The target is an ABM domain-containing protein from Alphaproteobacteria, or possibly one domain of it. Its site combines a helical surface with a neighboring loop and strand, and the binder is an antibody Fv.

Target sequence: MIFEQATIQVAPEKAEAFEAAIASTAPLFRKAHGCTSLALERIVETPGRYVLRIGWNTVEDHTETFTKSADFAEFVATAGPFMTGTPSVIHVVSTTLF

Starting antibody: VH: QVQLVQSGAEVKKPGSSVKVSCKASGGSFSSSIISWVRQAPGQGLEWMGWIFPKGGKTNYAQKFQGRVIITADESSNTAYMELNSLKSEDTAVYYCAKREYDFDYRRGKYIVRFKDIWGQGTMVTVSS VL: DIVLTQTPLSLPVSLGDQASISCRSSQSLVDSNGDSYLHWYLQKPGQSPKLLIYKVSNRASGVPDRFSGSGSGTDFTLKISRVEAEDLGVYFCSQGGLFFDFTFGAGTKLELK

Modelled complex:
Amino acid sequence: MIFEQATIQVAPEKAEAFEAAIASTAPLFRKAHGCTSLALERIVETPGRYVLRIGWNTVEDHTETFTKSADFAEFVATAGPFMTGTPSVIHVVSTTLF
Amino acid sequence: QVQLVQSGAEVKKPGSSVKVSCKASGGSFSSSIISWVRQAPGQGLEWMGWIFPKGGKTNYAQKFQGRVIITADESSNTAYMELNSLKSEDTAVYYCAKREYDFDYRRGKYIVRFKDIWGQGTMVTVSS
Amino acid sequence: DIVLTQTPLSLPVSLGDQASISCRSSQSLVDSNGDSYLHWYLQKPGQSPKLLIYKVSNRASGVPDRFSGSGSGTDFTLKISRVEAEDLGVYFCSQGGLFFDFTFGAGTKLELK
């Protein structure tokens, strides 16, 4: 189980609008080849900081296919104006323990 | 080969409106961002807003909010900028510009490259 | 609002000179990933602006290596190692987020003498 973890910072006063904007992008991920899940996690300790957690069948489905797609451009046009910088991204292999 | 071709020069009276077109040939139109930038005579560049044609999402500069309407027609690969309630200080060359991006991930880091394609400009003169 | 201040506003040169143009931002332009979205354009008379340098130091396609950009935080510099006639015109710095140039400097006119 592979997950992309994108850490995103927005201005705290724009957080609610950002959350709505991210929610509006869910259809783009539902149709993305190899995408298995989408969740937005708000970091409790740091107002305006989020993790966008995206399940992928392979890392390449994200980095080679989705990132090069028109849908990715639409995602960035929608969510990008809120971001104070380019997201920090890692990929993790997740093992569910229960 | 990507090109942006804009509509011709216009002369307008104060209080009227102008609509400038920007037609893209070659490359992708629907998945690119089209920005509008103006330049008054002898002055610098001033960003007005952008559109992402797929889905029609726009973002406007605060100075122009309520006066500018940016639209796109995917079937004709054409973006439009309409500026209402014209004043003499709106006399300027109006440019459209398209930014094409290439994204790459390395070691958990975005590498972002891009290039710009600019239209030839449209002179709009507002005079009594 | 971010303000970009360019100096000088006019830069007289002889062909073959080195030229240096400064852009100062009212706020740090470093994003959370360590990148700065500070760009340089050249506008020749009667032409649209053309991108020269993006993200501080990356030359756009087809831009000669005599052009170089540097800087960080609030202070940025464009250098031309040997000015040629085709380099004359107005240079603008610009900044914006990932996708857009929201702010432009007032410009620096590079001219003979």
């Amino acid at each position: 189980m592979i997950f992309e973890q994108a850490t995103i910072q927005v201005a705290p006063e724009k957080a609610e609008a950002f959350e709505a904007a991210i929610a509006s992008t869910a259809p783009l991920f539902r149709k993305a080849h190899g995408c298995t899940s989408l969740a937005l996690e708000r970091i409790v300790e740091t107002p305006g900081r989020y993790v966008l957690r995206i399940g992928w069948n392979t890392v390449e489905d994200h980095t080679e296919t989705f990132t090069k797609s028109a849908d990715f451009a639409e995602f960035v046009a929608t969510a990008g104006p809120f971001m104070t910088g380019t997201p920090s991204v890692i990929h993790v292999v997740s093992t569910t323990l229960f | 080969q990507v090109q942006l071709v804009q509509s011709g020069a216009e002369v307008k009276k104060p209080g009227s409106s102008v609509k400038v077109s920007c037609k893209a040939s070659g490359g992708s139109f629907s998945s690119s961002i089209i920005s509008w930038v103006r330049q008054a005579p002898g002055q610098g560049l001033e960003w007005m807003g952008w559109i992402f044609p797929k889905g029609g999402k726009t973002n406007y500069a605060q100075k122009f909010q309520g006066r500018v309407i940016i639209t796109a027609d995917e079937s004709s690969n054409t973006a439009y900028m309409e500026l209402n309630s014209l004043k003499s200080e709106d006399t300027a060359v109006y440019y459209c510009a398209k930014r094409e991006y290439d994204f790459d991930y390395r070691r958990g880091k975005y590498i972002v490259r891009f290039k710009d394609i600019w239209g030839q400009g449209t002179m709009v003169t507002v005079s009594s | 609002d971010i303000v970009l201040t360019q100096t000088p506003l006019s830069l007289p040169v002889s062909l073959g000179d080195q030229a240096s143009i400064s852009c100062r931002s009212s706020q740090s332009l470093v994003d959370s990933n360590g990148d700065s979205y500070l760009h340089w354009y050249l506008q020749k008379p009667g032409q649209s602006p053309k991108l020269l340098i993006y993200k501080v130091s990356n030359r756009a396609s087809g831009v000669p290596d005599r052009f170089s950009g540097s800087g960080s935080g609030t202070d940025f510099t464009l250098k031309i190692s040997r000015v040629e006639a085709e380099d004359l015109g107005v240079y603008f710095c610009s900044q914006g987020g990932l996708f857009f140039d929201f702010t432009f400097g007032a410009g620096t006119k590079l001219e003979l003498k």

Numbering is sequential along each chain. All structures and binding effects here are computed, not measured, and may be mistaken.

At the start, heavy-chain Trp50 and Phe52 lie on a target helix around Ala77, and heavy-chain Lys54 pairs with the target's Asp71 and Glu74. Heavy-chain CDR-H3 spans the target's Lys68, Phe72 and Val89, while light-chain CDR-L1 meets the loop at Thr86. Each round mutates the best design so far, called the reference, which is initially this antibody.

Round 1 combines heavy-chain G108L with light-chain N33R, and computed binding goes down sharply. In the reference, Gly108 of CDR-H3 grazes the target's Val89, and Asn33 of CDR-L1 rests against its Thr86. The variant cannot be placed reliably on the target. Either larger side chain might crowd this edge of the site.

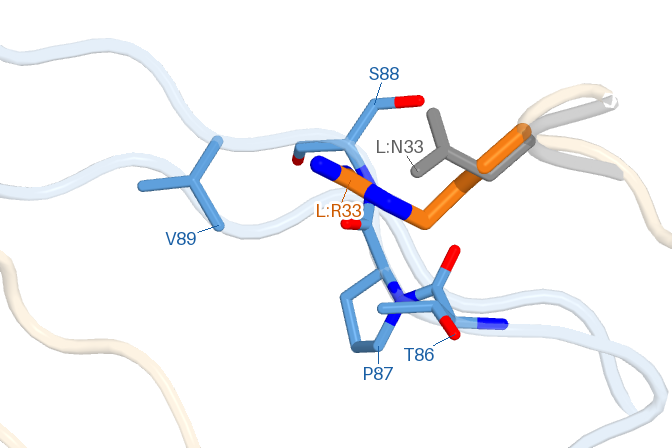
Light-chain N33R, laid onto the earlier pose, is shown near target Thr86, Pro87, Ser88 and Val89, with the old side chain gray, the new one orange and the target blue. Each close-up shows one of several predicted models, with close polar atoms joined by dashes; some don't hold up in repeat predictions, and the text doesn't count them.

In round 2, heavy-chain I33Y/K54R brings a large predicted gain. In CDR-H1, Tyr33 packs against the target's Ala77, which isoleucine only brushed. In CDR-H2, Arg54 keeps the salt bridges to target Asp71 and Glu74 and adds packing on Ala70 and Glu74, though it remains near the like-charged Lys31. Both side chains plausibly cover the helix better, but their contributions cannot be separated. This variant becomes the reference.

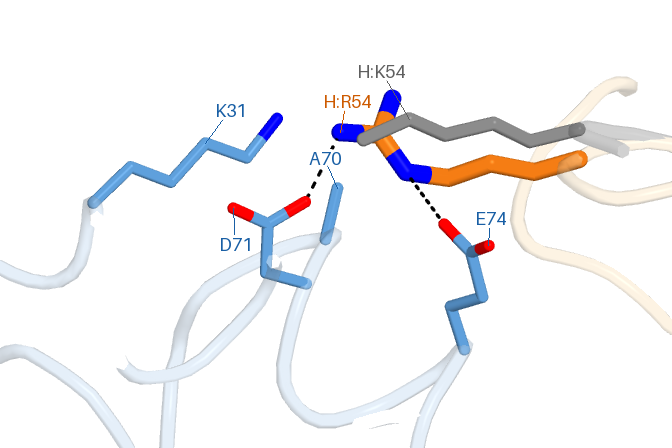
Heavy-chain K54R is shown with target Lys31, Ala70, Asp71 and Glu74.

Round 3 tests light-chain D31L, which is predicted to be harmless but no improvement. In the current reference, this CDR-L1 aspartate only skims the target's Gly85 and Thr86, and leucine likewise skims Thr84 through Thr86. Such loose contact may explain why the charge matters little. Asp31 stays.

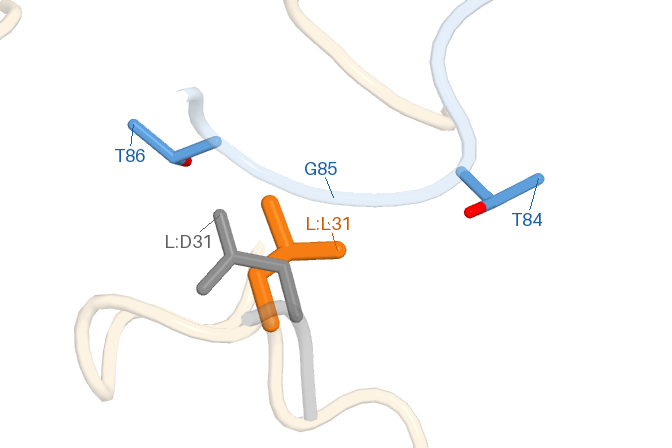
Light-chain D31L is shown beside target Thr84, Gly85 and Thr86.

With heavy-chain R54L/D102W in round 4, predicted affinity is much lower. Arg54 had paired with the target's Asp71 and Glu74, and Asp102 of CDR-H3 with its Lys68. Hydrophobic replacements can form none of these salt bridges, a likely reason that no dependable complex emerges. Both mutations are dropped.

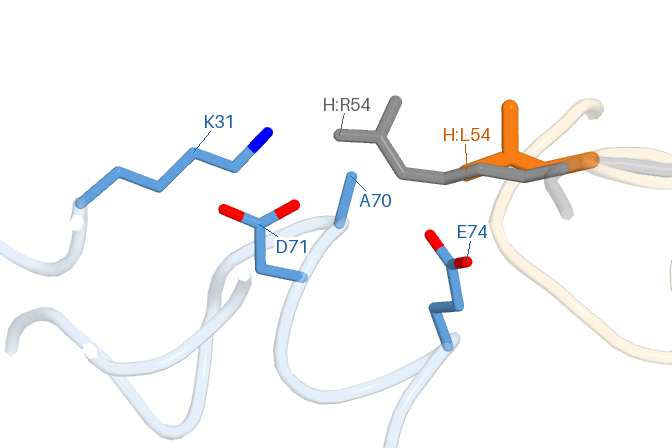
Heavy-chain R54L is shown with target Lys31, Ala70, Asp71 and Glu74.

Heavy-chain Y105H, in round 5, is predicted to be very harmful. The CDR-H3 tyrosine lies against the target's His62, Thr63, Val89 and His91, whereas histidine keeps only Thr63. Heavy-chain residues 102 to 104 also lose their bonds to target Lys68, and new contacts elsewhere do not compensate. The larger ring appears to brace CDR-H3 between helix and strand, and it is retained.

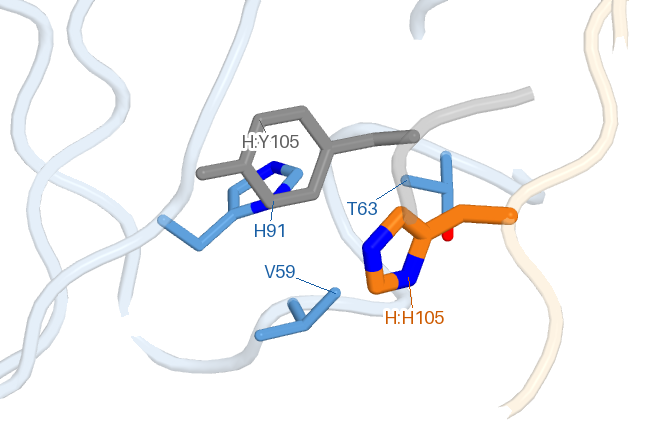
Heavy-chain Y105H is shown near target Val59, Thr63 and His91, with the old binder laid onto the new pose.

Round 6 introduces heavy-chain F52Y/G55K in CDR-H2, at a large predicted loss. Phe52 covers the target's Ala73, Glu74 and Ala77, but tyrosine holds only Ala77. Lys55 forms a salt bridge with target Glu74, which glycine scarcely reached, while heavy-chain Arg54 loses target Ala70 and Asp71. A new charge pair can evidently come with the loss of established contacts. The reference stands.

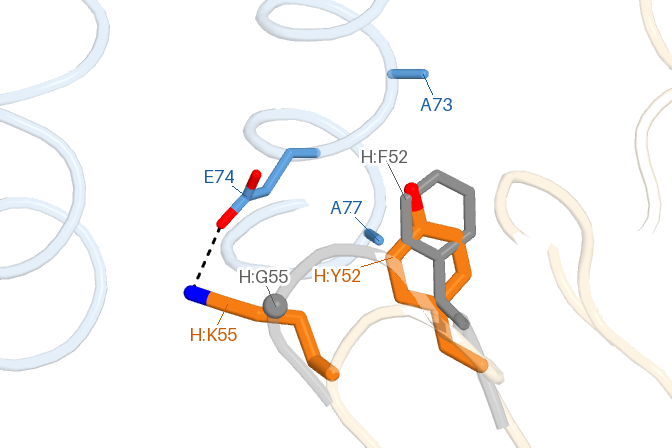
Heavy-chain F52Y/G55K is shown against target Ala73, Glu74 and Ala77.

Round 7 makes heavy-chain F103L, and computed binding falls steeply. Phe103 in CDR-H3 packs against the target's Phe72 and Val76 and makes a backbone hydrogen bond to Lys68. Leucine keeps only Phe72, and the flanking heavy-chain Asp102 and Asp104 lose their salt bridges to Lys68. The ring probably positions its neighbors as well as filling space, so hydrophobicity alone seems insufficient. Phe103 is kept.

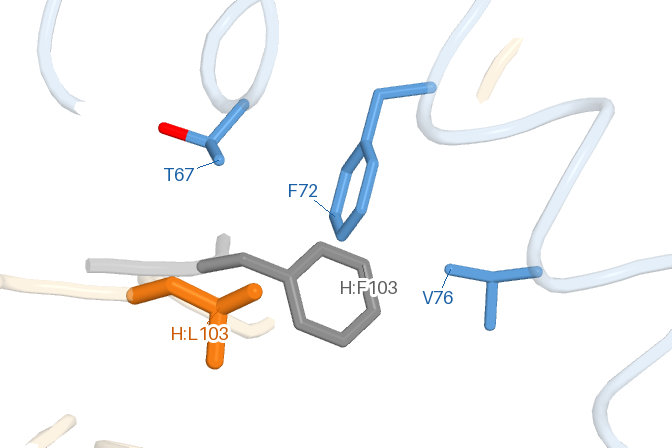
Heavy-chain F103L is shown with target Thr67, Phe72 and Val76.

For heavy-chain G108M in round 8, the predicted loss is again large. Glycine lightly touches the target's Val89, and with methionine the model finds no convincing pose. This single mutation suggests that CDR-H3 has little room here, or needs a backbone shape that glycine allows. The leucine in round 1 may have met the same difficulty. Gly108 remains.

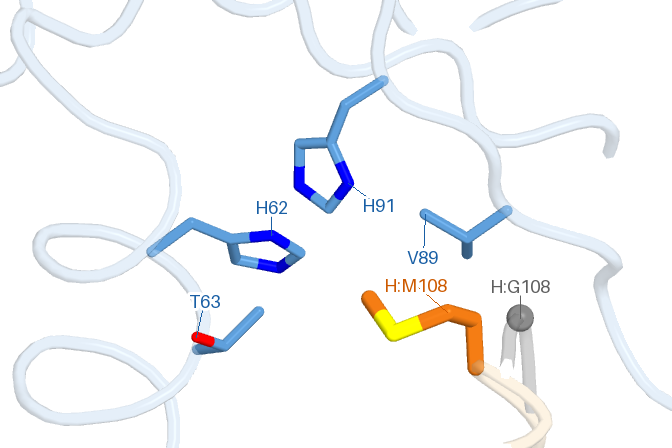
Heavy-chain G108M is shown near target His62, Thr63, Val89 and His91.

Round 9 tries heavy-chain G55D/K57L in CDR-H2, and predicted affinity is far lower. Lys57 had rested on the target's Thr78 and Gly55 had grazed Glu74, but neither replacement makes lasting contact. The antibody shifts, gaining some contacts while heavy-chain Trp50 leaves target Pro81 and heavy-chain Phe52 leaves target Ala73 and Glu74. Repulsion from Glu74 could contribute, although the lysine variant at position 55 also fared badly. Neither mutation is kept.

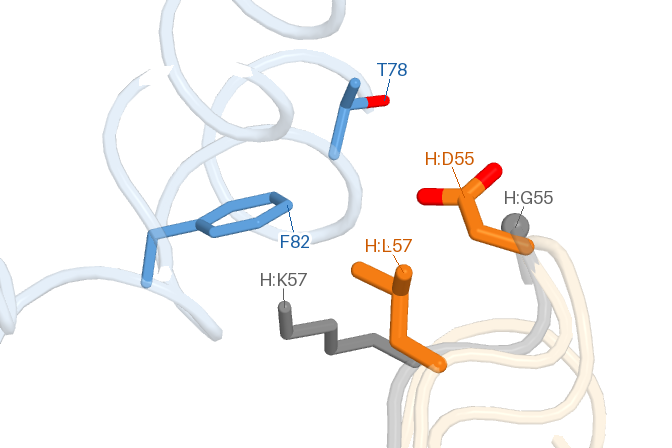
Heavy-chain G55D/K57L is shown near target Thr78 and Phe82, with the old binder laid onto the new pose.

Heavy-chain F52L/F103A follows in round 10 and is predicted to be strongly harmful. Leu52 still meets the target's Ala73 and Glu74 but misses Ala77. Ala103 has no stable contact where phenylalanine engaged target Lys68, Phe72 and Val76. Shrinking both rings presumably leaves the helical surface poorly covered, and round 7 already points to position 103. The reference keeps both phenylalanines.

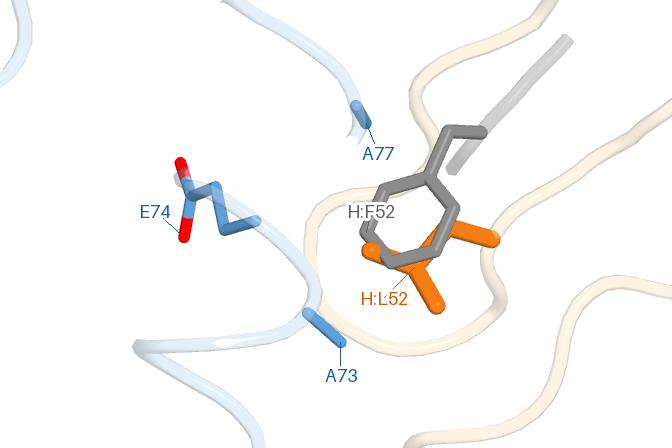
Heavy-chain F52L is shown against target Ala73, Glu74 and Ala77.

In round 11, heavy-chain G108I/Y110V sends computed binding far down. Tyr110 of CDR-H3 hydrogen-bonds to the target's His62 and packs against Thr67 and Phe72. Valine, short and lacking a hydroxyl, merely brushes target Thr86 and Pro87, and Ile108 only skims Pro87 and Val89. The loop's bonds to target Lys68 also disappear. Either mutation could be responsible, and both are discarded.

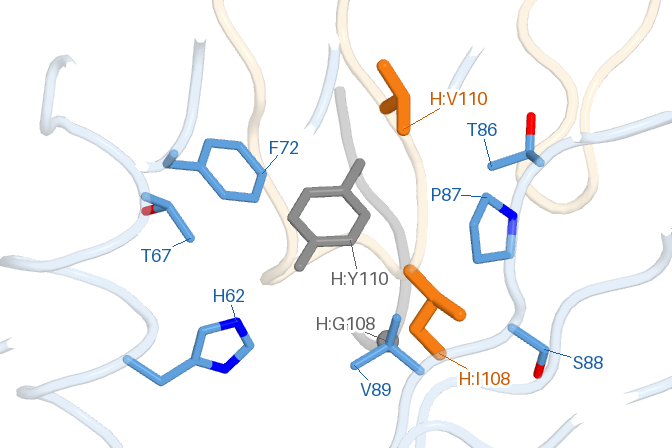
Heavy-chain G108I/Y110V is shown with target His62, Thr67, Phe72 and Thr86 through Val89.

Round 12 examines heavy-chain R54Y, which gives a large predicted loss. Tyrosine keeps the packing on target Ala70 but cannot form salt bridges with Asp71 and Glu74, and CDR-H3 loses contacts with Lys68 and Val76. Pairing with those acids seems worth more than escaping the repulsion of target Lys31, in line with the leucine variant. Arg54 stays.

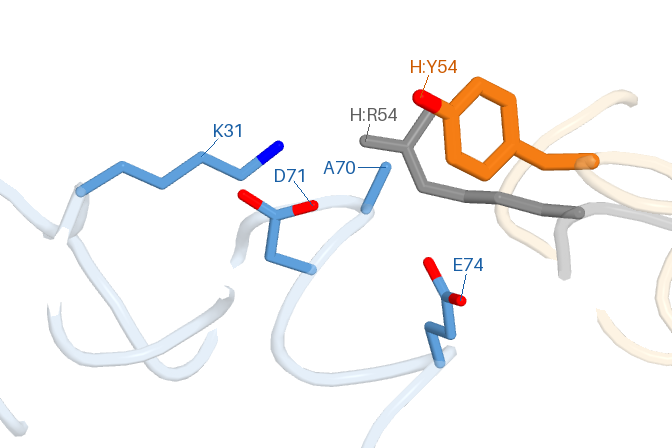
Heavy-chain R54Y is shown with target Lys31, Ala70, Asp71 and Glu74.

Round 13 pairs heavy-chain Y110Q with light-chain F99S, and predicted affinity is much lower. Gln110 loses tyrosine's hydrogen bond to target His62 and only grazes Phe72, Thr86 and Pro87. In CDR-L3, Phe99 had packed against target Val76, Gly80 and Pro81, whereas serine makes just glancing contact. The antibody shifts, perhaps because smaller polar groups cannot replace these broad rings. The reference is unchanged.

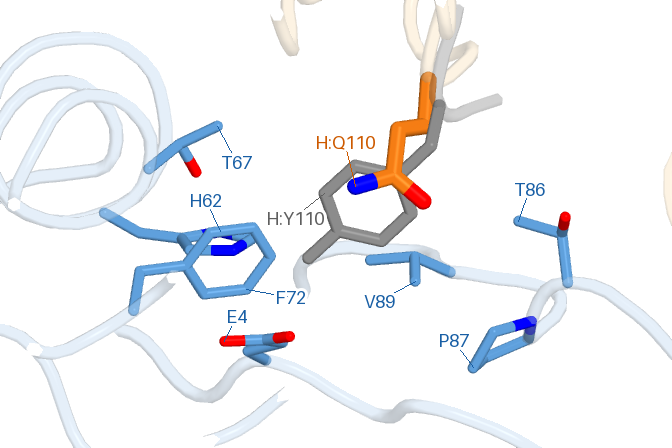
Heavy-chain Y110Q is shown with target Glu4, His62, Thr67, Phe72, Thr86, Pro87 and Val89.

In round 14, heavy-chain S31T with light-chain F100Q is predicted to be helpful. Threonine adds a methyl group in CDR-H1 and packs against the target's Ala70, which serine only brushed. Light-chain position 100 has no consistent target contact before or after, yet its neighbor Phe99 trades target Val76 for Met83 and Gly85, and heavy-chain Tyr110 gains target Thr86. The benefit could be direct, indirect or both, and the pair enters the reference.

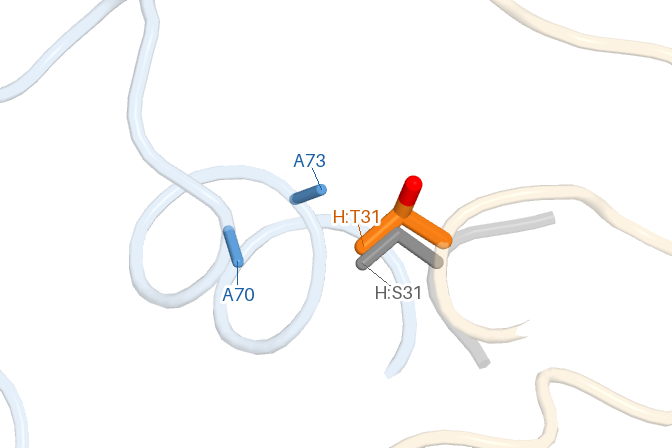
Heavy-chain S31T is shown beside target Ala70 and Ala73.

Round 15 combines heavy-chain F103Y with light-chain F99Y, and computed binding goes down markedly. Tyr103 preserves the contacts with target Lys68, Phe72 and Val76. Tyr99 preserves those with target Gly80, Met83, Gly85 and Thr86, even adding a hydrogen bond to Thr86. The contacts do not explain the loss, though burying a hydroxyl can be costly. Both phenylalanines remain.

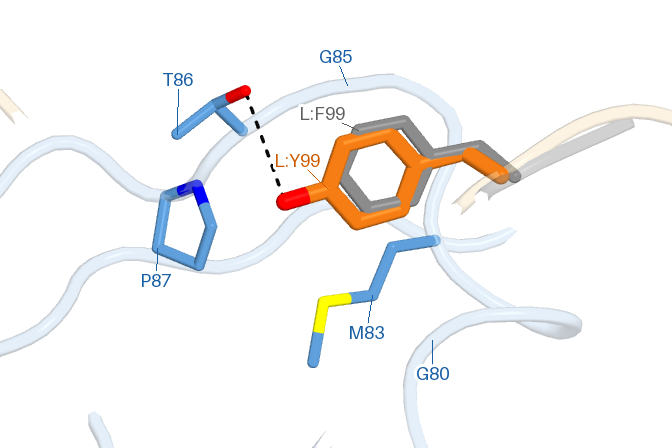
Light-chain F99Y is shown with target Gly80, Met83, Gly85, Thr86 and Pro87.

With heavy-chain D104E in round 16, computed binding goes up. Asp104 of CDR-H3 had formed a salt bridge with the target's Lys68, which the longer glutamate only grazes. Light-chain Asp31 also loses a hydrogen bond to the backbone of target Thr86. These changes do not account for the gain, but the variant becomes the reference.

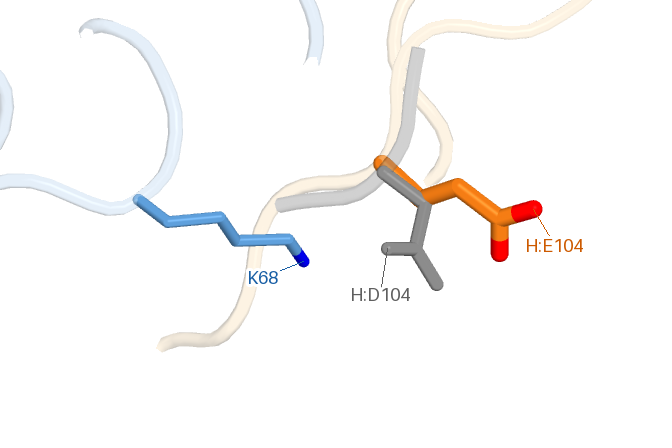
Heavy-chain D104E is shown beside target Lys68.

The best design overall thus carries heavy-chain S31T/I33Y/K54R/D104E and light-chain F100Q. Its interface is modelled with confidence, and its predicted affinity is far higher than at the start.

Final antibody: VH: QVQLVQSGAEVKKPGSSVKVSCKASGGSFSTSYISWVRQAPGQGLEWMGWIFPRGGKTNYAQKFQGRVIITADESSNTAYMELNSLKSEDTAVYYCAKREYDFEYRRGKYIVRFKDIWGQGTMVTVSS VL: DIVLTQTPLSLPVSLGDQASISCRSSQSLVDSNGDSYLHWYLQKPGQSPKLLIYKVSNRASGVPDRFSGSGSGTDFTLKISRVEAEDLGVYFCSQGGLFQDFTFGAGTKLELK

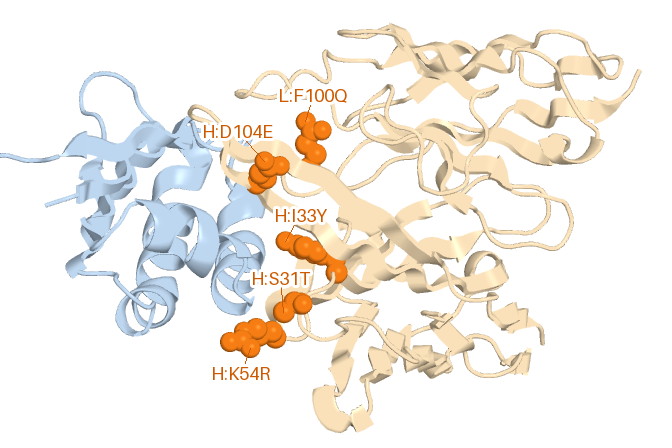
The final complex is shown with the target pale blue, the binder pale orange and the side chains that differ from the start as orange spheres.

Against this target, the predictions favor broad side chains over the helical surface, flanked by matched charges. Heavy-chain Thr31, Tyr33, Trp50 and Phe52 cover the target's Ala70, Ala73, Ala77 and Pro81. Heavy-chain position 54 calls for a positive side chain, arginine in the best design, facing target Asp71 and Glu74. Heavy-chain Asp102 supplies the acid for target Lys68, while position 104 prefers glutamate even without a salt bridge.

In heavy-chain CDR-H3, the favored residues are Phe103 against target Phe72 and Val76, Tyr105 against Thr63, Val89 and His91, and Tyr110 between His62 and the loop at Pro87. Heavy-chain Gly108 is best left small, and in the final model it makes a backbone-to-backbone hydrogen bond with target Val89. Light-chain Phe99 and Asn33 engage the target loop around Thr86, while light-chain position 31 tolerates leucine.

The predictions argue against shrinking the contacting rings, adding bulk at heavy-chain position 108 or removing the charge at heavy-chain position 54. They also urge caution, from paired mutations only, about charging heavy-chain Gly55 or turning interface phenylalanines into tyrosines, even when a new polar bond results.